The target is the 16S rRNA (guanine(966)-N(2))-methyltransferase RsmD from a candidate division WWE3 bacterium: MIRVTSGTAKGKKLELPNVEGIKSPQDVFKLAVFSIIGEKVQNAQCLDLFAGSGAFGIEALSRGAAHCIFVDQNYDAIGTIMKNLELCEFTEKATLFKKPAVKYAQKYLEQINEQNAPKLDLIFMDPFFEDTKQTHLLKILALILKQEGLIFYSHSKDTDPTEILEGTNLHSIEQRRYNNAALTILERIKND

The starting design is a 64-residue minibinder: MEFIYDPKRGVFGFGPVDDDGDVADISIFSDLESFVAAALEVADQFSDDDLEQLRRVVEEARRQ

Here is the predicted structure of the unmutated complex.
Amino acid sequence: MIRVTSGTAKGKKLELPNVEGIKSPQDVFKLAVFSIIGEKVQNAQCLDLFAGSGAFGIEALSRGAAHCIFVDQNYDAIGTIMKNLELCEFTEKATLFKKPAVKYAQKYLEQINEQNAPKLDLIFMDPFFEDTKQTHLLKILALILKQEGLIFYSHSKDTDPTEILEGTNLHSIEQRRYNNAALTILERIKND
Amino acid sequence: MEFIYDPKRGVFGFGPVDDDGDVADISIFSDLESFVAAALEVADQFSDDDLEQLRRVVEEARRQ
């Protein structure tokens, strides 16, 4: 069970999708994530990739984010996100896509290049542990992220962040570990 | 256009289908009446197949 821990939807119990595969325990990392985000959540433009239940994006909205885009390719996850957004009364602050994360990121980058979309403040991504092709996605996300923005990348303990980040414009500023899971916090490499 | 009905959760949605067959920008509704009203506001954009899908969702929802 995942519960909204702070903000306007505090106490709401979120439904979980019935999906196969291993993902990080979102409830374990969520408090640490939002402690690190702190006041940066206020009026933030957010993206929740591999959204699942939408727990990270919904917590951001509850704590004062301006908007969150939710993306998942799984049909049951879409229904779950729809229900959770309705329960928390965030349908007007959310945009929902049933689409693969890489394809969504590519289209968003096109919109940025056409000056039709803003760069993002906060990006959450919690892919299934079996999916090992995250370097390509992260390269695209580095171009979508604001200079001061953060990516919260959830993965298995067996994923080596230095290997995944090679060739990206991102570097790790912090990592948290719990059992077989880890969360690595990424920011853009600064260029002067 | 894709119409989404989740009877387990009691939610409805619809959104355009992109070139990849994926559903974009899903509008979300918590009851049949608001879903139908929103769909009818844009129904002039629907094909005959879209209208048939909408009809089937309505029939399924009323059986619940």
């Amino acid at each position: 069970m995942i519960r909204v821990t702070s903000g306007t939807a505090k106490g709401k119990k979120l439904e979980l999708p019935n999906v196969e595969g291993i993902k990080s325990p979102q409830d374990v990392f969520k408090l640490a994530v939002f402690s690190i985000i702190g006041e940066k959540v206020q009026n933030a433009q957010c993206l929740d990739l591999f959204a699942g239940s939408g727990a990270f994006g919904i917590e951001a909205l509850s704590r004062g984010a301006a908007h969150c885009i939710f993306v998942d390719q799984n049909y049951d996850a879409i229904g779950t996100i729809m229900k959770n957004l309705e329960l928390c009364e965030f349908t007007e602050k959310a945009t929902l896509f049933k689409k693969p994360a890489v394809k969504y990121a590519q289209k968003y980058l096109e919109q940025i290049n056409e000056q039709n979309a803003p760069k993002l403040d906060l990006i959450f991504m919690d892919p299934f542990f079996e999916d090992t092709k995250q370097t390509h996605l992260l390269k695209i996300l580095a171009l979508i992220l604001k200079q001061e923005g953060l990516i919260f990348y959830s993965h298995s303990k067996d994923t080596d962040p230095t290997e995944i980040l090679e060739g990206t414009n991102l570097h790790s500023i912090e990592q948290r570990r719990y059992n077989n899971a880890a969360l690595t916090i990424l920011e853009r490499i600064k260029n002067d | 256009m894709e119409f989404i009905y989740d009877p387990k959760r009691g939610v409805f949605g619809f959104g355009p289908v992109d070139d990849d067959g994926d559903v974009a920008d899903i509008s979300i509704f918590s009851d049949l009446e608001s879903f139908v009203a929103a769909a009818l506001e844009v129904a002039d954009q629907f094909s005959d197949d879209d209208l048939e899908q909408l009809r089937r969702v309505v029939e399924e929802a009323r059986r619940q």

The site on the target comprises a helix running through Y75, M82 and E86, a strand from T95 to K99, and a loop bearing E15. The binder's strands lie against the helix, its R9 reaches toward E15, and its acidic loop follows the target's strand. Every structure and outcome here is computed, and none has been confirmed by experiment.

The first step combines D to Q at position 6, F to L at 12, D to N at 22 and V to I at 23, which may render the binder far less potent, by prediction, than the starting design. Binder D22 forms a salt bridge with target K99, which neutral asparagine cannot preserve. The variant has no reliably modelled placement, however, so its contacts are unknown and the cause stays open.

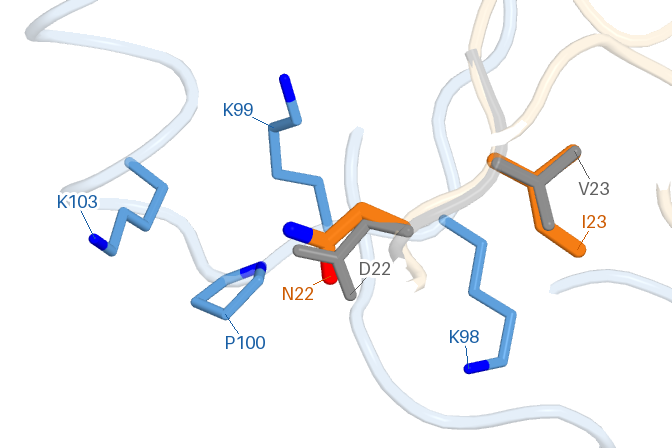
D to N at 22 and V to I at 23 near target K98 and K99, with old side chains gray, new ones orange and target residues blue. Here and below, any dashes link polar atoms that lie close in one sampled model; a bond that most other predictions lack is treated as absent in the text.

The next step, R to N at position 9, D to A at 22, A to R at 24 and D to E at 25, seems to hurt predicted binding severely. Binder R9 pairs with target E15 and D76 and hydrogen-bonds to T80, and asparagine lacks both its reach and its charge. An arginine at 24 would also sit near the target's lysines. Either could matter, but no dependable complex emerges.

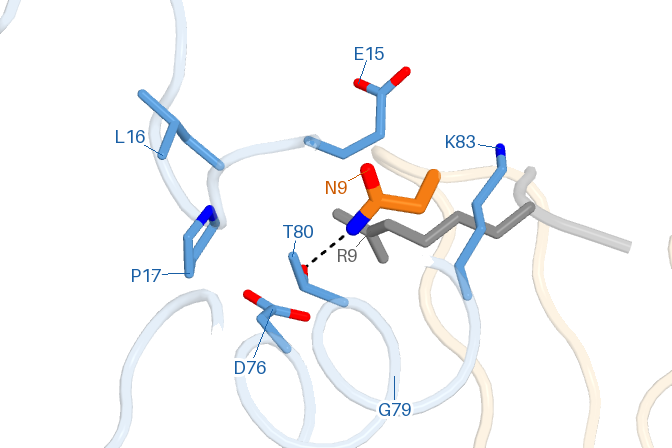
R to N at 9, with target E15, D76, T80 and K83.

When A to E at position 24 is introduced alone, predicted binding improves. Alanine in this binder loop rests against target F97. Glutamate keeps that contact and adds salt bridges to target K99 and K107, probably because it is long enough to carry its charge past the ring. Binder D20 and D22 meanwhile trade target K99 for K103, which D18 also engages. This becomes the best design so far.

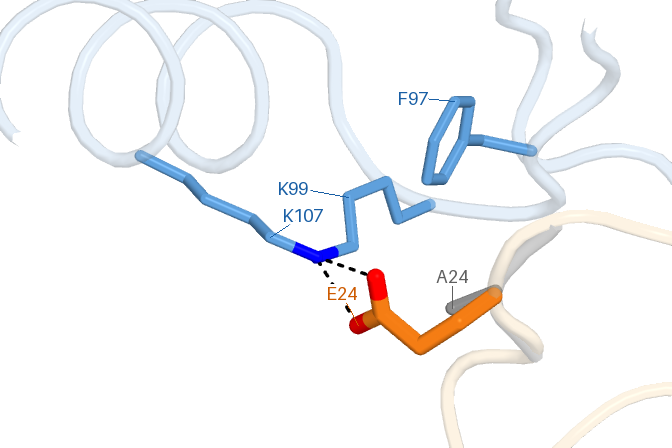
A to E at 24, with target F97, K99 and K107.

Changing I to Y at position 4 and R to Q at 9 may render the binder far less potent in the model than the best design so far. The tyrosine, on the binder's first strand, adds target Y75 and I78 to the existing M82 contact. The glutamine holds only target K83, without arginine's bonds to E15, D76 and T80. The lost polar network plausibly outweighs the added packing, although the mutations are not separated.

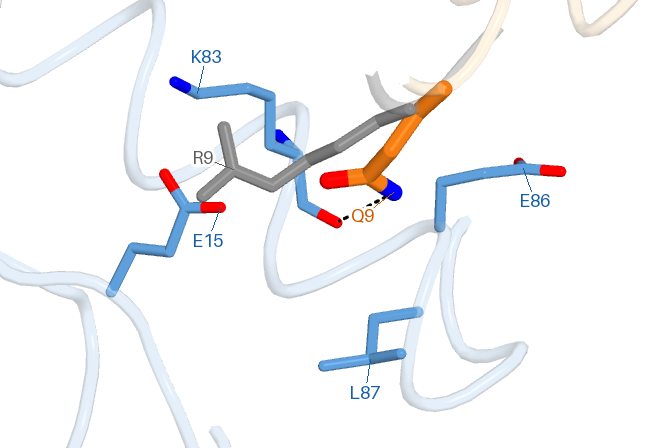
R to Q at 9 near target E15 and K83, with the old binder laid onto the new pose.

A step with R to H at position 9, D to H at 22, D to A at 25 and I to V at 26 seems very harmful to computed binding. Histidine, mostly neutral, is a poor substitute in the salt bridges at either 9 or 22, and valine offers less surface to target L96. These remain inferences, since the model cannot place the variant with confidence.

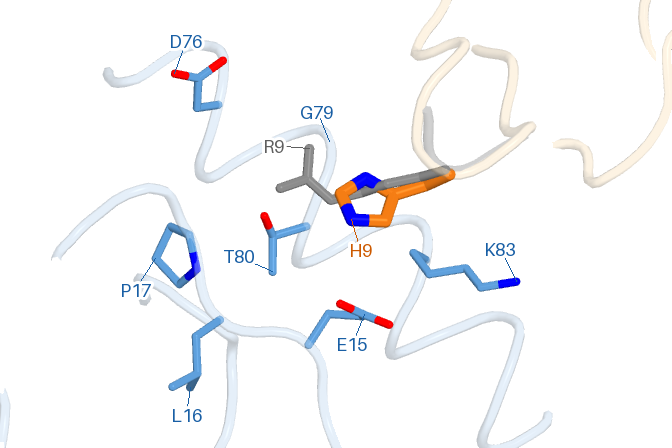
R to H at 9, with target E15, D76 and T80.

When D to N at position 25 and S to A at 30 enter the best design so far, predicted binding improves, and both are kept. Binder N25 retains the backbone hydrogen bond to target L96 and the contact with F97, though not that with T95. Binder A30 lies against target E86, as serine did. Shedding a charge beside an aromatic ring may help, but such similar contacts do not explain the gain.

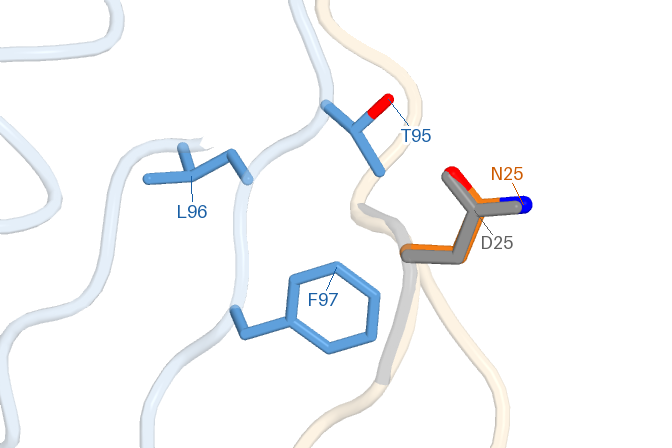
D to N at 25, with target T95, L96 and F97.

Introducing V to K at position 11, D to N at 22, N to I at 25 and A to V at 30 may leave the binder much less potent, as modelled. Binder V11, on the second strand, sits against target M82 and K83, so lysine would bring a positive charge to a nonpolar contact beside another lysine. That is a reasonable suspect, though there is no trustworthy pose to confirm it.

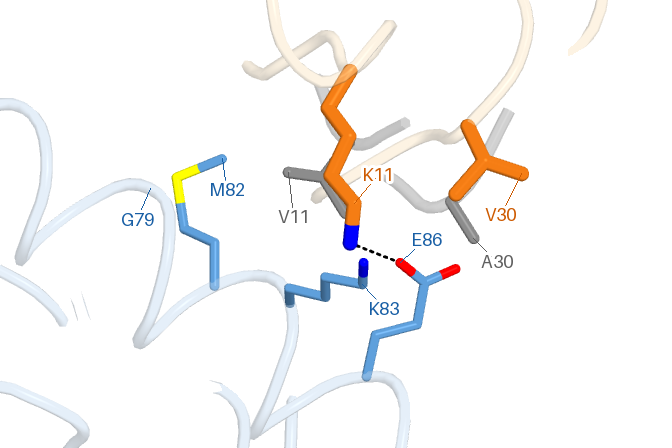
V to K at 11 and A to V at 30, with target M82, K83 and E86.

The combination of F to L at position 12, D to Y at 18, D to N at 20 and E to H at 24 seems to damage predicted binding greatly. Binder F12 only grazes target M82, but the three acids pair with target K99, K103 or both. The variant finds no settled position, and stripping so much negative charge from the loop may be why.

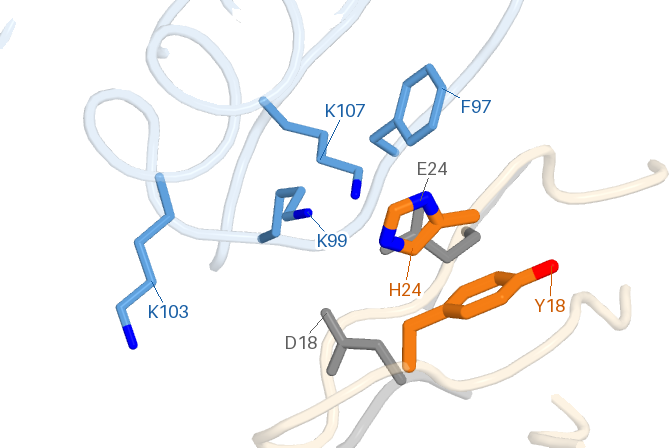
E to H at 24 and D to Y at 18, with target F97, K99 and K103.

When R to Y at position 9, D to G at 18, N to Y at 25 and I to L at 26 are introduced, expected binding declines steeply. The binder gives up charged partners for target E15 and D76 on one side and for K99 and K103 on the other, while the side chains along target L96 change shape. With the new arrangement uncertain, blame cannot be divided.

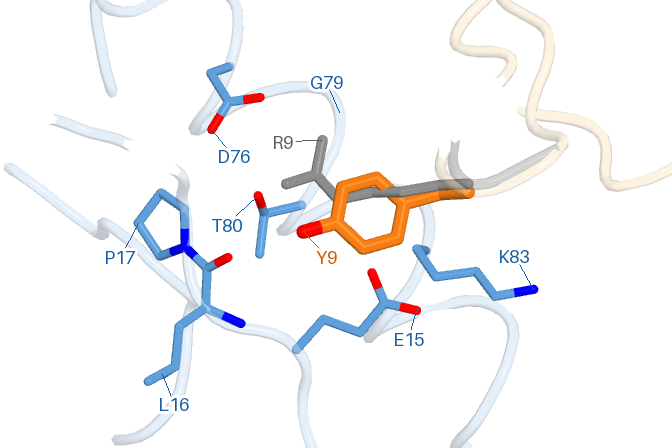
R to Y at 9 near target E15, D76 and T80, with the variant laid onto the earlier design's pose.

Mutating G to L at position 13 and D to E at 20 may make the binder far less potent, according to the prediction. Glutamate preserves the charge that binder D20 presents to target K103. Binder G13 lies on the second strand, just brushing target M82, where leucine might crowd the interface or disturb the fold. No credible complex is available to test this.

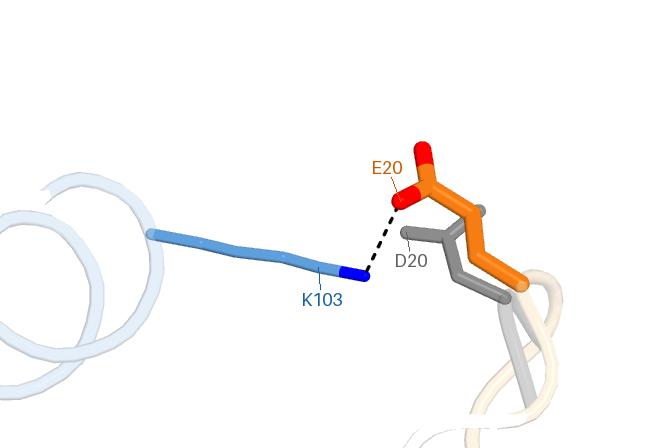
D to E at 20, with target K103.

A step with D to Y at position 22, V to T at 23, S to K at 27 and S to T at 47 seems to help predicted binding. Binder Y22 gives up aspartate's salt bridge to target K103 and lies against K99, P100 and K103, where a ring can cover proline and the lysines' hydrocarbon stems. Binder T23 keeps the backbone bond to target K98, which gains a salt bridge from binder E2. Positions 27 and 47 make no steady contact. The tyrosine is an attractive explanation but is not isolated, and all four mutations are carried forward.

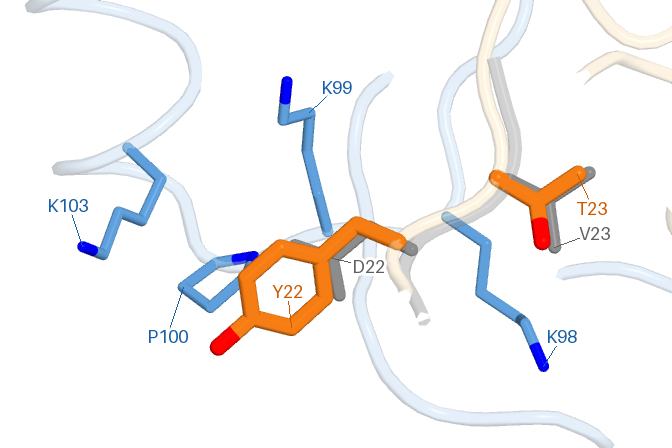
D to Y at 22 and V to T at 23, with target K98, K99, P100 and K103.

When I to W at position 4, R to L at 9, V to T at 11 and G to L at 13 go into the best design so far, computed binding falls sharply. Leucine cannot reproduce the polar bonds of binder R9, and the other mutations add bulk or polarity around target M82. The resulting pose is too uncertain to say which matters.

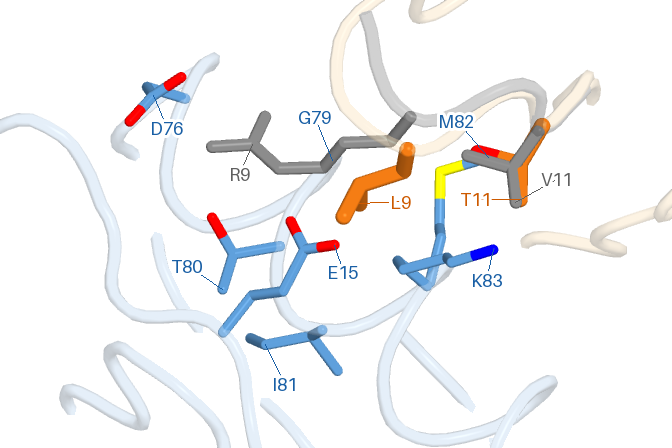
R to L at 9 and V to T at 11 near target E15, D76 and M82, with the variant laid onto the earlier design's pose.

Together, D to E at position 19, Y to D at 22, T to V at 23 and E to A at 24 may render the binder less potent in the model. Salt bridges form from binder E19 to target K107 and from binder D20 and D22 to K99. They apparently fail to offset the loss of the tyrosine's contacts with target P100 and K103, the bridges from position 24, and the pairing of binder E2 with target K98.

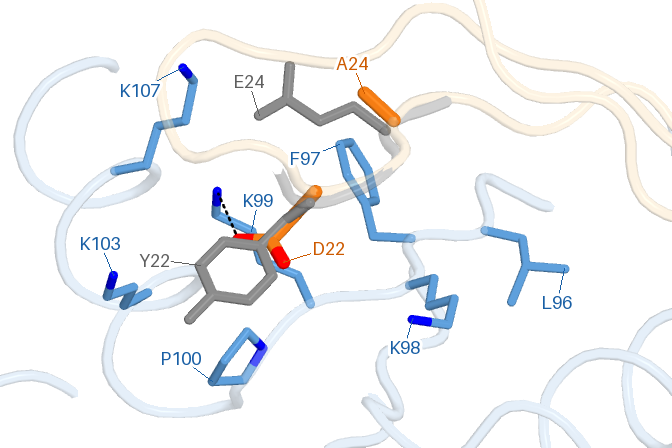
Y to D at 22 and E to A at 24, with target F97, K99, P100, K103 and K107.

The set of V to I at position 11, D to E at 19, F to L at 46 and L to I at 51 seems to benefit predicted binding, and is retained. Binder I11 keeps valine's contacts with target M82 and K83 and extends to E86, while binder R9 gains a hydrogen bond to the backbone of target L16. The other three positions have no lasting contact with the target. A fuller fit at 11 may be responsible, though effects through the fold are possible.

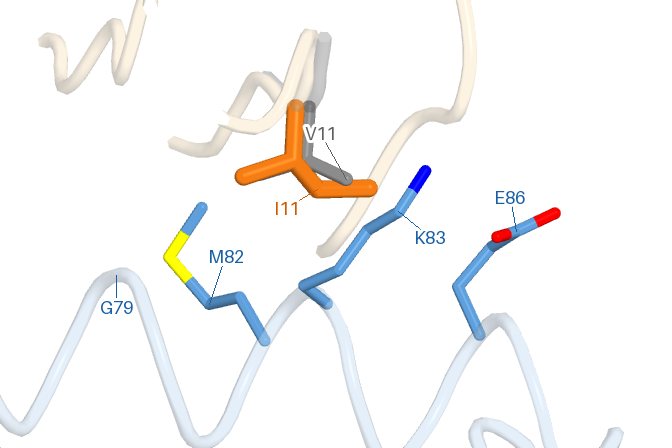
V to I at 11, with target M82, K83 and E86.

When E to Y at position 2, Y to E at 5, N to F at 25 and I to V at 26 are introduced, predicted binding declines heavily. The binder loses the acid that pairs with target K98, gains a charge in its first strand, and trims the side chain facing target L96. The model yields no convincing placement, leaving the cause unresolved.

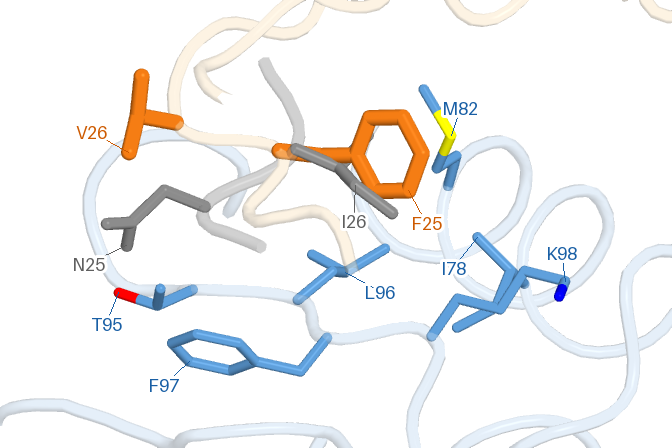
N to F at 25 and I to V at 26, with target L96, F97 and K98.

The best design overall carries I11, E19, Y22, T23, E24, N25, K27, A30, L46, T47 and I51. It has a confidently modelled interface and is predicted to bind far better than the start: MEFIYDPKRGIFGFGPVDEDGYTENIKIFADLESFVAAALEVADQLTDDDIEQLRRVVEEARRQ

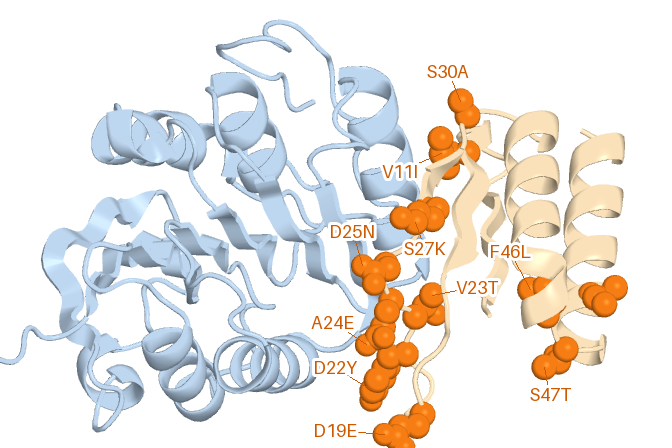
The final complex, with the target pale blue, the binder pale orange and side chains that differ from the start as orange spheres.

For this target, the predictions favor arginine at binder position 9, bridging target E15 and D76 and bonding to T80. They favor aliphatic side chains at 4, 11 and 28 around target M82, and backbone hydrogen bonds from 23, 25 and 26 to the target's strand, with isoleucine at 26 against L96. Toward the target's lysines they favor acids at 2, 18 and especially 24, the one gain traced to a single mutation, alongside tyrosine at 22 over P100.

The predictions argue against replacing binder R9, neutralizing the acidic loop wholesale, placing lysine at 11, enlarging G13 or altering I26. Each of these occurs only alongside other mutations, so they are cautions about a pattern, with no individual effect established.